# Fitting a nanobody to a Vibrio tRNA-modifying enzyme

The site on Vibrio tRNA-uridine aminocarboxypropyltransferase poses a mixed chemical problem: a helix carries greasy side chains beside acidic ones, while neighboring loops offer arginines and exposed backbone. A binder has to cover the hydrophobic surface without stranding those polar groups. The structures and binding effects described here may be plausible, but all are computed, not measured.

Target sequence: MSRYCEQCGKTQYLCICQQSVRQTHRIKIIILQHPDEVKRPLSTAIIAKQNLQFCDILVGEDFSSDPRLNRRLEQYKGKIGVLFPTEDSGLIETVPRSAKTAIDAMIIIDGTWRKAYKMWQLAQALHVLPQFHLPESLKGNYRLRKAPSDNALSTVESIAALLAIAEDNQQASEQLHNVFDHMIERQMARIPDEVRARNYRT

Starting nanobody: QVQLQESGGGLVQAGGSLRLSCAASGSISSDYVMGWYRQAPGKEREFVAAITYRGSTIYADSVKGRFTISRDNAKNTVYLQMNSLKPEDTAVYYCAVLDVAEGRFAYWGQGTQVTVSS

Folding the sequences together gives this model.
Amino acid sequence: MSRYCEQCGKTQYLCICQQSVRQTHRIKIIILQHPDEVKRPLSTAIIAKQNLQFCDILVGEDFSSDPRLNRRLEQYKGKIGVLFPTEDSGLIETVPRSAKTAIDAMIIIDGTWRKAYKMWQLAQALHVLPQFHLPESLKGNYRLRKAPSDNALSTVESIAALLAIAEDNQQASEQLHNVFDHMIERQMARIPDEVRARNYRT
Amino acid sequence: QVQLQESGGGLVQAGGSLRLSCAASGSISSDYVMGWYRQAPGKEREFVAAITYRGSTIYADSVKGRFTISRDNAKNTVYLQMNSLKPEDTAVYYCAVLDVAEGRFAYWGQGTQVTVSS
């Protein structure tokens, strides 16, 4: 018997499937996921995949000539952006919504900052897309930075903020947050058992 | 590297209140959930409360309604307001940081003693 759920890939204890409910939304989410994220216990891209009607995960490190990415770039030509902070990126509030200029898909890169930055550098086709970043702080506490230490939101939290702000979708945003919070709650409740493994400083 | 400094422990009569603080210093490199655990003599360390970066709170059943966790993200500080304290709350209270991106507890404080007398 597998200790891992076959549908979401989490351990059975951290499985998110019972809490997951697919949400209707307009902006298609395309996640470029670093392979190291696939088996991380608390990776969050899978939460978006299980709870959003229109969400793709493409696993890889180098998307410079990836046919799966290229197909989506063609499908949404002129209507696709990327959520990645650069000197030229705009706030997510500025995502165009008019029928002729609407952004209908958003690319998100899932990885640690250094790995996500390398993936960004390799995928030069993304550099010509409209680039967006999240508000400096959703609670007034953050400044957006280019340094490796400046991003406090997980991938699913970034997607939740995107949907809440760019398409006014509070229902989908809250569902993503609820599943994320449930996963964290289960992890926090289990930590006394992990003390036996002596993997933590006390 | 991040270091955690707890403060606010002490001796209090049953029914009283204490407020614990945990300040994190150093470079923070990814998203964090901050929280409190406690360990009474002869018992295993147990979860008390946690708060996510966006402010969602999680409590152990034994403290719900009596304890309140909050955070000030500008100061990288988490607070635990403990009301209606009981002798069973006597323990060393540890601040902890869960690194969500890495899926593990990255940092633990050295602990602060809370003693509730009858």

Numbering runs sequentially along each chain, without an antibody scheme. Each candidate is compared with the baseline, the best design so far.

## D31N, G55Q and I58V

In the binder, D31 touches target L153 and S154 near acidic E157, G55 has no steady partner, and I58 lies against target I184 and E185. The candidate is predicted to bind far worse. No reliable pose emerges, leaving the cause unclear.

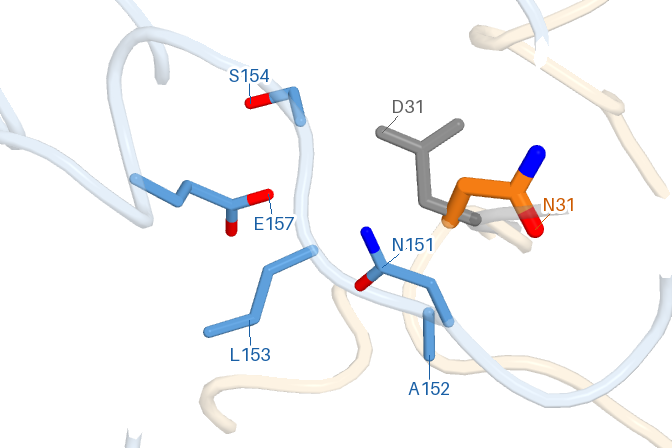
D31N on the earlier pose near target L153, S154 and E157, with the old side chain gray, the new one orange and target residues blue. The close-ups each come from a single predicted structure, whose polar contacts are dashed; only those that persist from model to model count as bonds in the text.

## I28Y, S29R and R54K

Binder I28 makes no lasting contact, S29 grazes target S149 and N151, and R54 hydrogen-bonds to target H177 and pairs with D181. The modelled interaction gets much weaker, with no trustworthy pose. Lysine may not reproduce arginine's interactions, though the bulkier CDR1 could also be responsible.

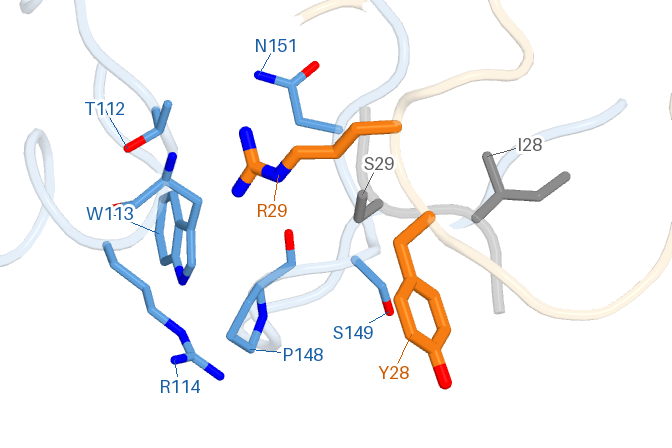
S29R and I28Y on the earlier pose, near target P148, S149 and N151.

## V33I, Y53F and G103M

Binder V33 rests on target I184 and M188, Y53 skims the K139 loop and L153, and G103 brushes L42 and Q187. This combination scores far below the baseline. It cannot be placed confidently, so crowding from the larger residues at 33 and 103 is only a guess.

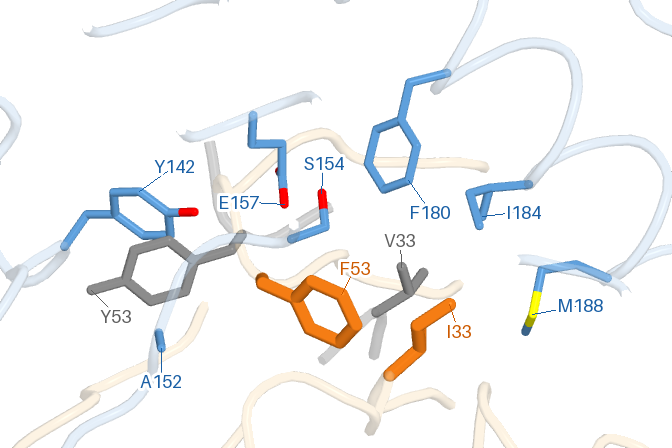
Y53F and V33I with target Y142, I184 and M188.

## Y53F, G55D and L98Y

Alongside the lightly engaged Y53 and free G55, this candidate changes binder L98, which nestles among target L42, I184, Q187 and M188. The mutations are predicted to be severely damaging. The pose is again uncertain; tyrosine may be too large for the leucine's space.

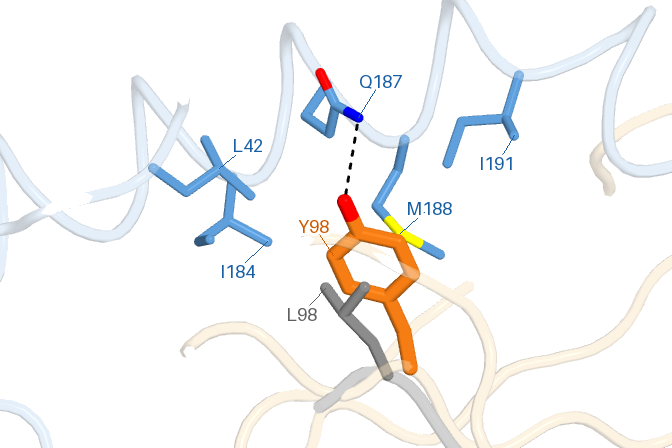
L98Y among target L42, I184, Q187 and M188.

## Y53W, I58F and R104D

Binder Y53 makes only glancing contacts, I58 covers target I184 and E185, and R104 has no steady partner. Together, the replacements are predicted to improve binding greatly, and they form the new baseline.

In a shifted pose, W53 packs against target K139 and Y142, F58 against D181 and E185, and D104 against P41 and L42. Broader rings probably cover more surface, and removing a positive charge near target R40 may help, but their shares cannot be separated.

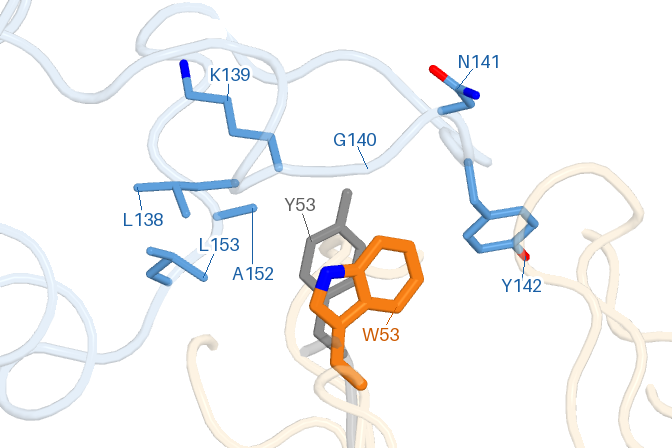
Y53W beside target K139 and Y142.

## S27E, S56K and F58H

Binder S27 now hydrogen-bonds to target R145 and S56 to D181, while F58 lies over D181 and E185. The candidate scores far below the baseline.

E27 finds no partner, K56 touches target D181 without a salt bridge, and H58 moves toward A189. Lost hydrogen bonds and altered ring packing could both contribute.

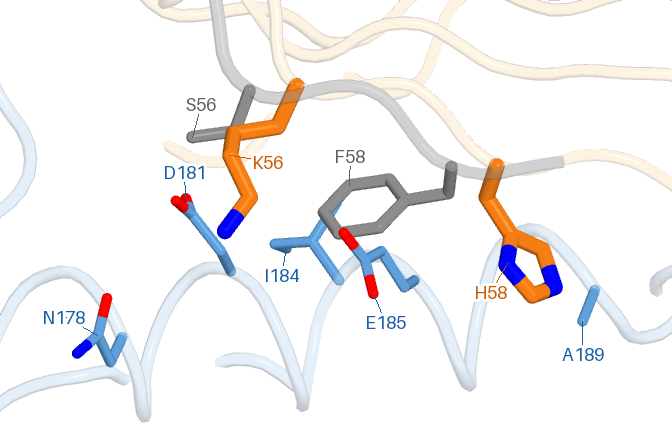
F58H and S56K near target D181, E185 and A189.

## D31N, Y32N and T52I

Binder D31 bonds to the backbone of target A152 and S154 but sits near E157. Y32 leans on target Y142, and T52 hardly reaches D181 and I184. This set is predicted to be advantageous and is carried forward.

The pose shifts: N31 bonds to target N151's backbone, N32 disengages, and I52 packs on F180, D181 and I184. Binder D104 also gains contacts with target R40 and L42. Less charge repulsion and better hydrophobic cover are likely reasons. D31N was also in the first candidate, so its partners or context evidently matter.

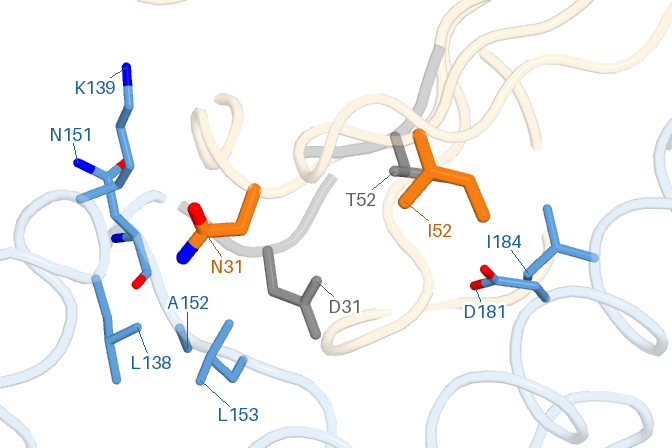
D31N and T52I with target N151, L153, D181 and I184.

## S29N, S30P and S56P

These binder serines all make hydrogen bonds: S29 to target A152's backbone, S30 to N151 and S56 to D181. The modelled interaction gets stronger, and all three mutations join the baseline.

N29 keeps the bond to target A152 and adds a backbone-to-backbone bond with S149. P30 packs on target N151 and P56 on D181. The prolines may repay the lost bonds by stiffening their loops.

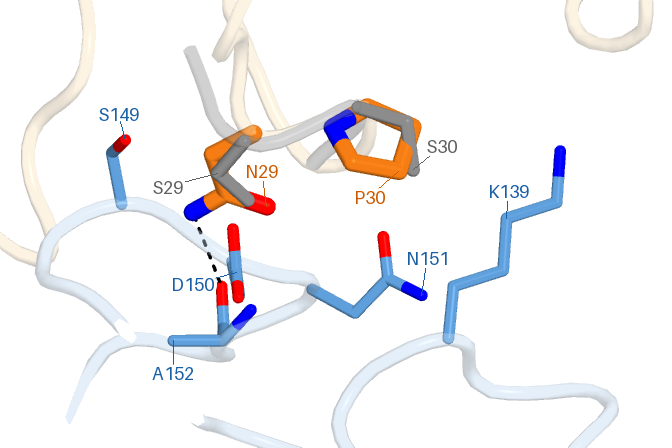
S29N and S30P beside target S149, N151 and A152.

## V100P, G103S and F105L

Binder V100 touches target L42 and F180 and bonds through its backbone to R40. G103 grazes target R40, and F105 grazes D193 and R196. The changes are predicted to be tolerated without gain, so the baseline stays.

P100 keeps the backbone bond and L105 reaches target D193 and V195, but binder D104 loses its salt bridge to R40. Gains and losses seem to cancel.

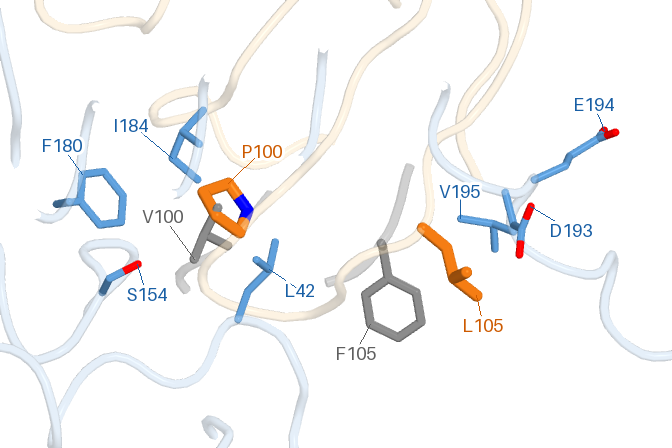
V100P and F105L with target F180, I184, D193 and V195.

## S27V, G35I and F58K

Binder S27 makes a backbone bond to target S149, G35 just reaches M188, and F58 covers D181 and E185. This candidate is predicted to bind much worse.

It docks differently, with V27 free, I35 on target I191 and K58 on M188, away from the acids. Added bulk at 35 or loss of the ring may displace the binder.

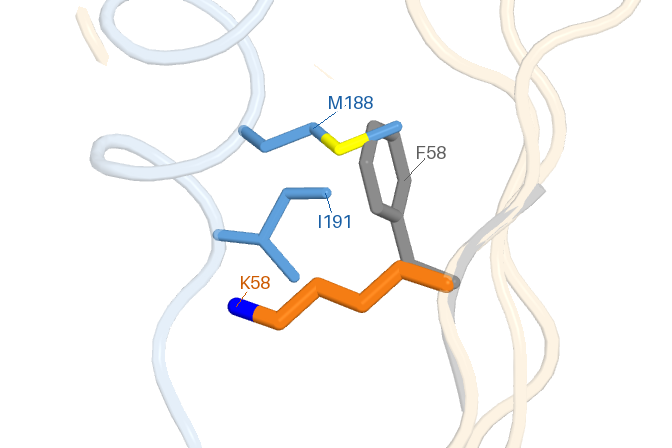
F58K near target M188 and I191, with the old binder laid onto the new pose.

## P56K, D104E and A106R

Binder P56 rests on target D181, D104 pairs with R40 and bonds to L42's backbone, and A106 skims P192 and D193. The mutations are predicted to impair binding sharply.

The pose shifts, E104 loses the aspartate's bonds, and R106 bonds to the backbone of target Q187 and R190. K56 again forms no salt bridge. Arginine's new attachments may pull CDR3 out of position.

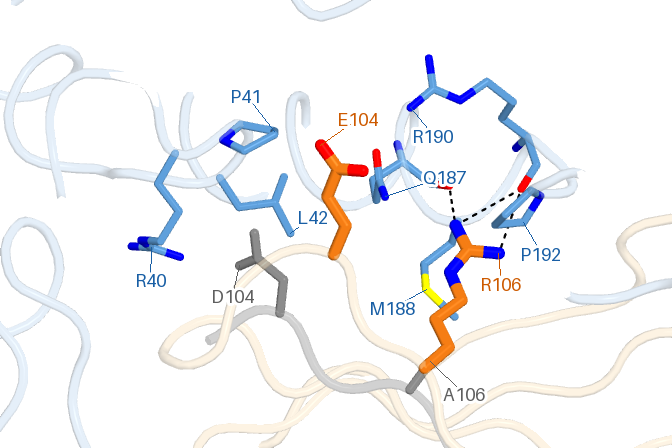
D104E and A106R near target R40, L42, Q187 and R190.

## G35R, E102R and Y107H

Binder G35 sits close to target M188, and Y107 is free. E102 pairs with target R145, bonds to W113's backbone and touches T112 and P148. The candidate falls far below the baseline, with no dependable pose. R102 would plausibly repel target R145, and R35 would bring bulk and charge to a greasy surface.

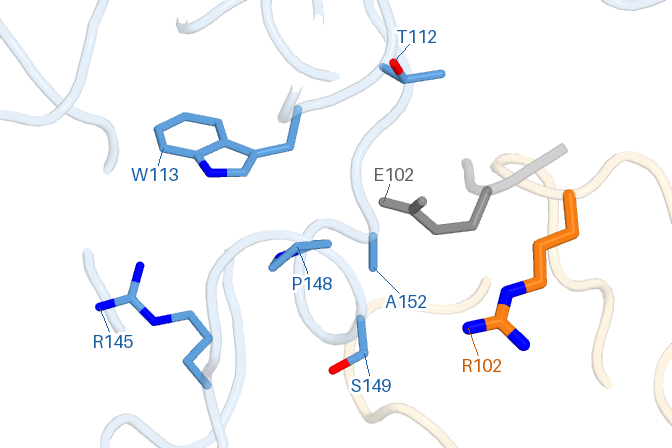
E102R near target T112, W113 and R145.

## I28L, A50K and Y107R

Binder I28 brushes target S149, A50 packs against M188, and Y107 has no steady contact. Predicted binding is far worse, and no convincing complex forms. A long, charged lysine against target M188 is the likeliest culprit, though it is not tested alone.

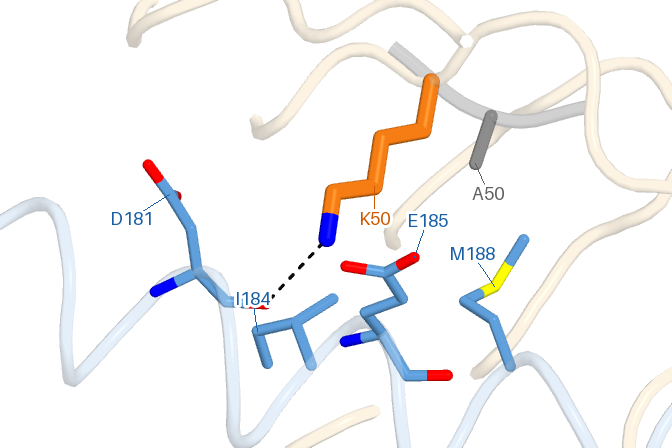
A50K near target I184 and M188.

## S27K, D99T and Y107H

Of these binder residues, only S27 holds the target, through its backbone bond to S149. The candidate scores about level with the baseline and is not kept.

The pose shifts, K27 grazes target D150, and T99 and H107 remain free. These positions appear peripheral, suggesting that the earlier losses involving 27 or 107 owe much to accompanying mutations.

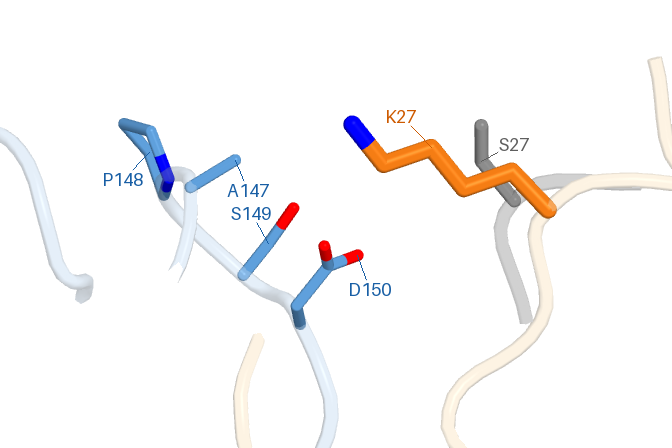
S27K beside target S149 and D150.

## E102L, D104L and Y107D

Binder E102 and D104 form salt bridges with target R145 and R40, respectively, while Y107 is unengaged. The modelled interaction is essentially unchanged, and the baseline stands.

Both bridges disappear, but in the shifted pose binder V100 gains target I184 and F105 gains M188. That packing may compensate; exposed salt bridges often contribute little once the cost of shedding water is paid.

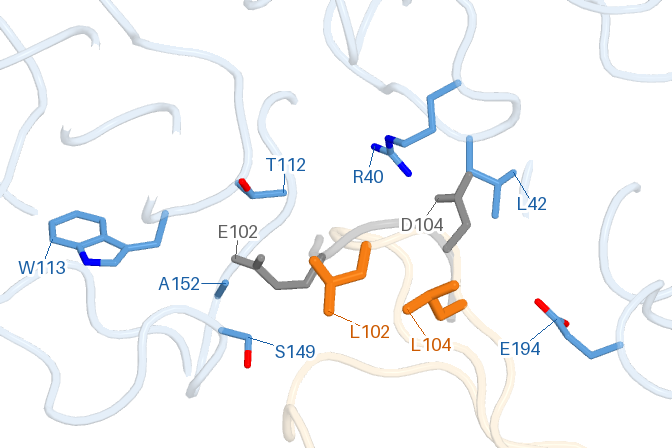
E102L and D104L near target R40, L42 and T112.

## N29T, P30S and F58L

Binder N29 bonds to the backbone of target S149 and A152, P30 rests on N151, and F58 spans D181 and E185. The set is predicted to be highly damaging.

As the pose shifts, T29 loses its bonds, S30 turns to target N141, and L58 retains only E185. Weaker anchoring of both CDR1 and CDR2 probably explains the drop.

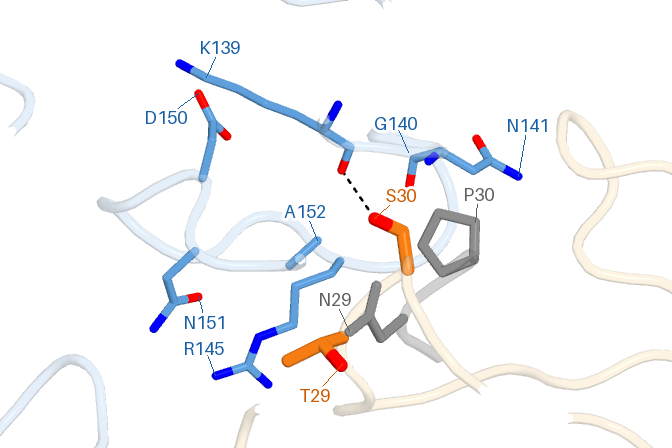
N29T and P30S near target N141, N151 and A152.

## What this target wants

The best design carries S29N, S30P, D31N, Y32N, T52I, Y53W, S56P, I58F and R104D. It is predicted to bind far better than the start, with a confidently modelled interface.

Final nanobody: QVQLQESGGGLVQAGGSLRLSCAASGSINPNNVMGWYRQAPGKEREFVAAIIWRGPTFYADSVKGRFTISRDNAKNTVYLQMNSLKPEDTAVYYCAVLDVAEGDFAYWGQGTQVTVSS

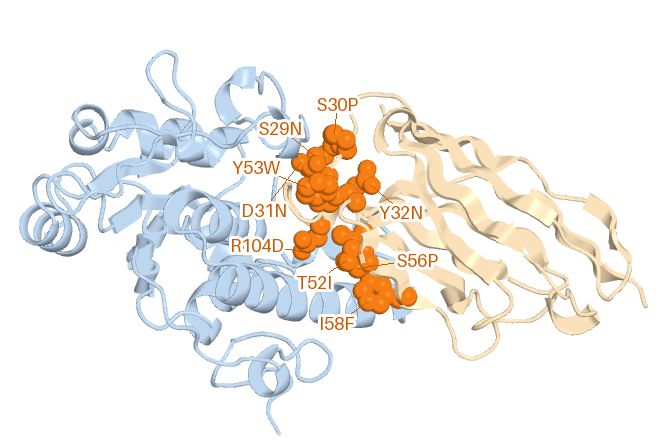
The final complex, with the target pale blue, the binder pale orange and changed side chains as orange spheres.

The predictions favor a close hydrophobic fit around target I184 and M188, supplied by binder V33, A50, I52 and L98 with framework Y37 and F47. They favor broad rings nearby: binder W53 ends up on target L138 and L153, hydrogen-bonded to E157, while F58 covers D181 and E185. Binder R54 supplies a salt bridge to target D181, with P56 packed alongside.

The target's S149–A152 loop suits neutral hydrogen-bonding partners, here binder N29 and N31 flanking P30. Acids at binder 102 and 104 complement target R145 and R40, but appear replaceable when packing compensates.

The predictions argue against extra bulk at binder 35, 50 and 98, lysine at 56, arginine at 102 and giving up phenylalanine at 58. Because every mutation comes with others, each of these preferences remains an inference.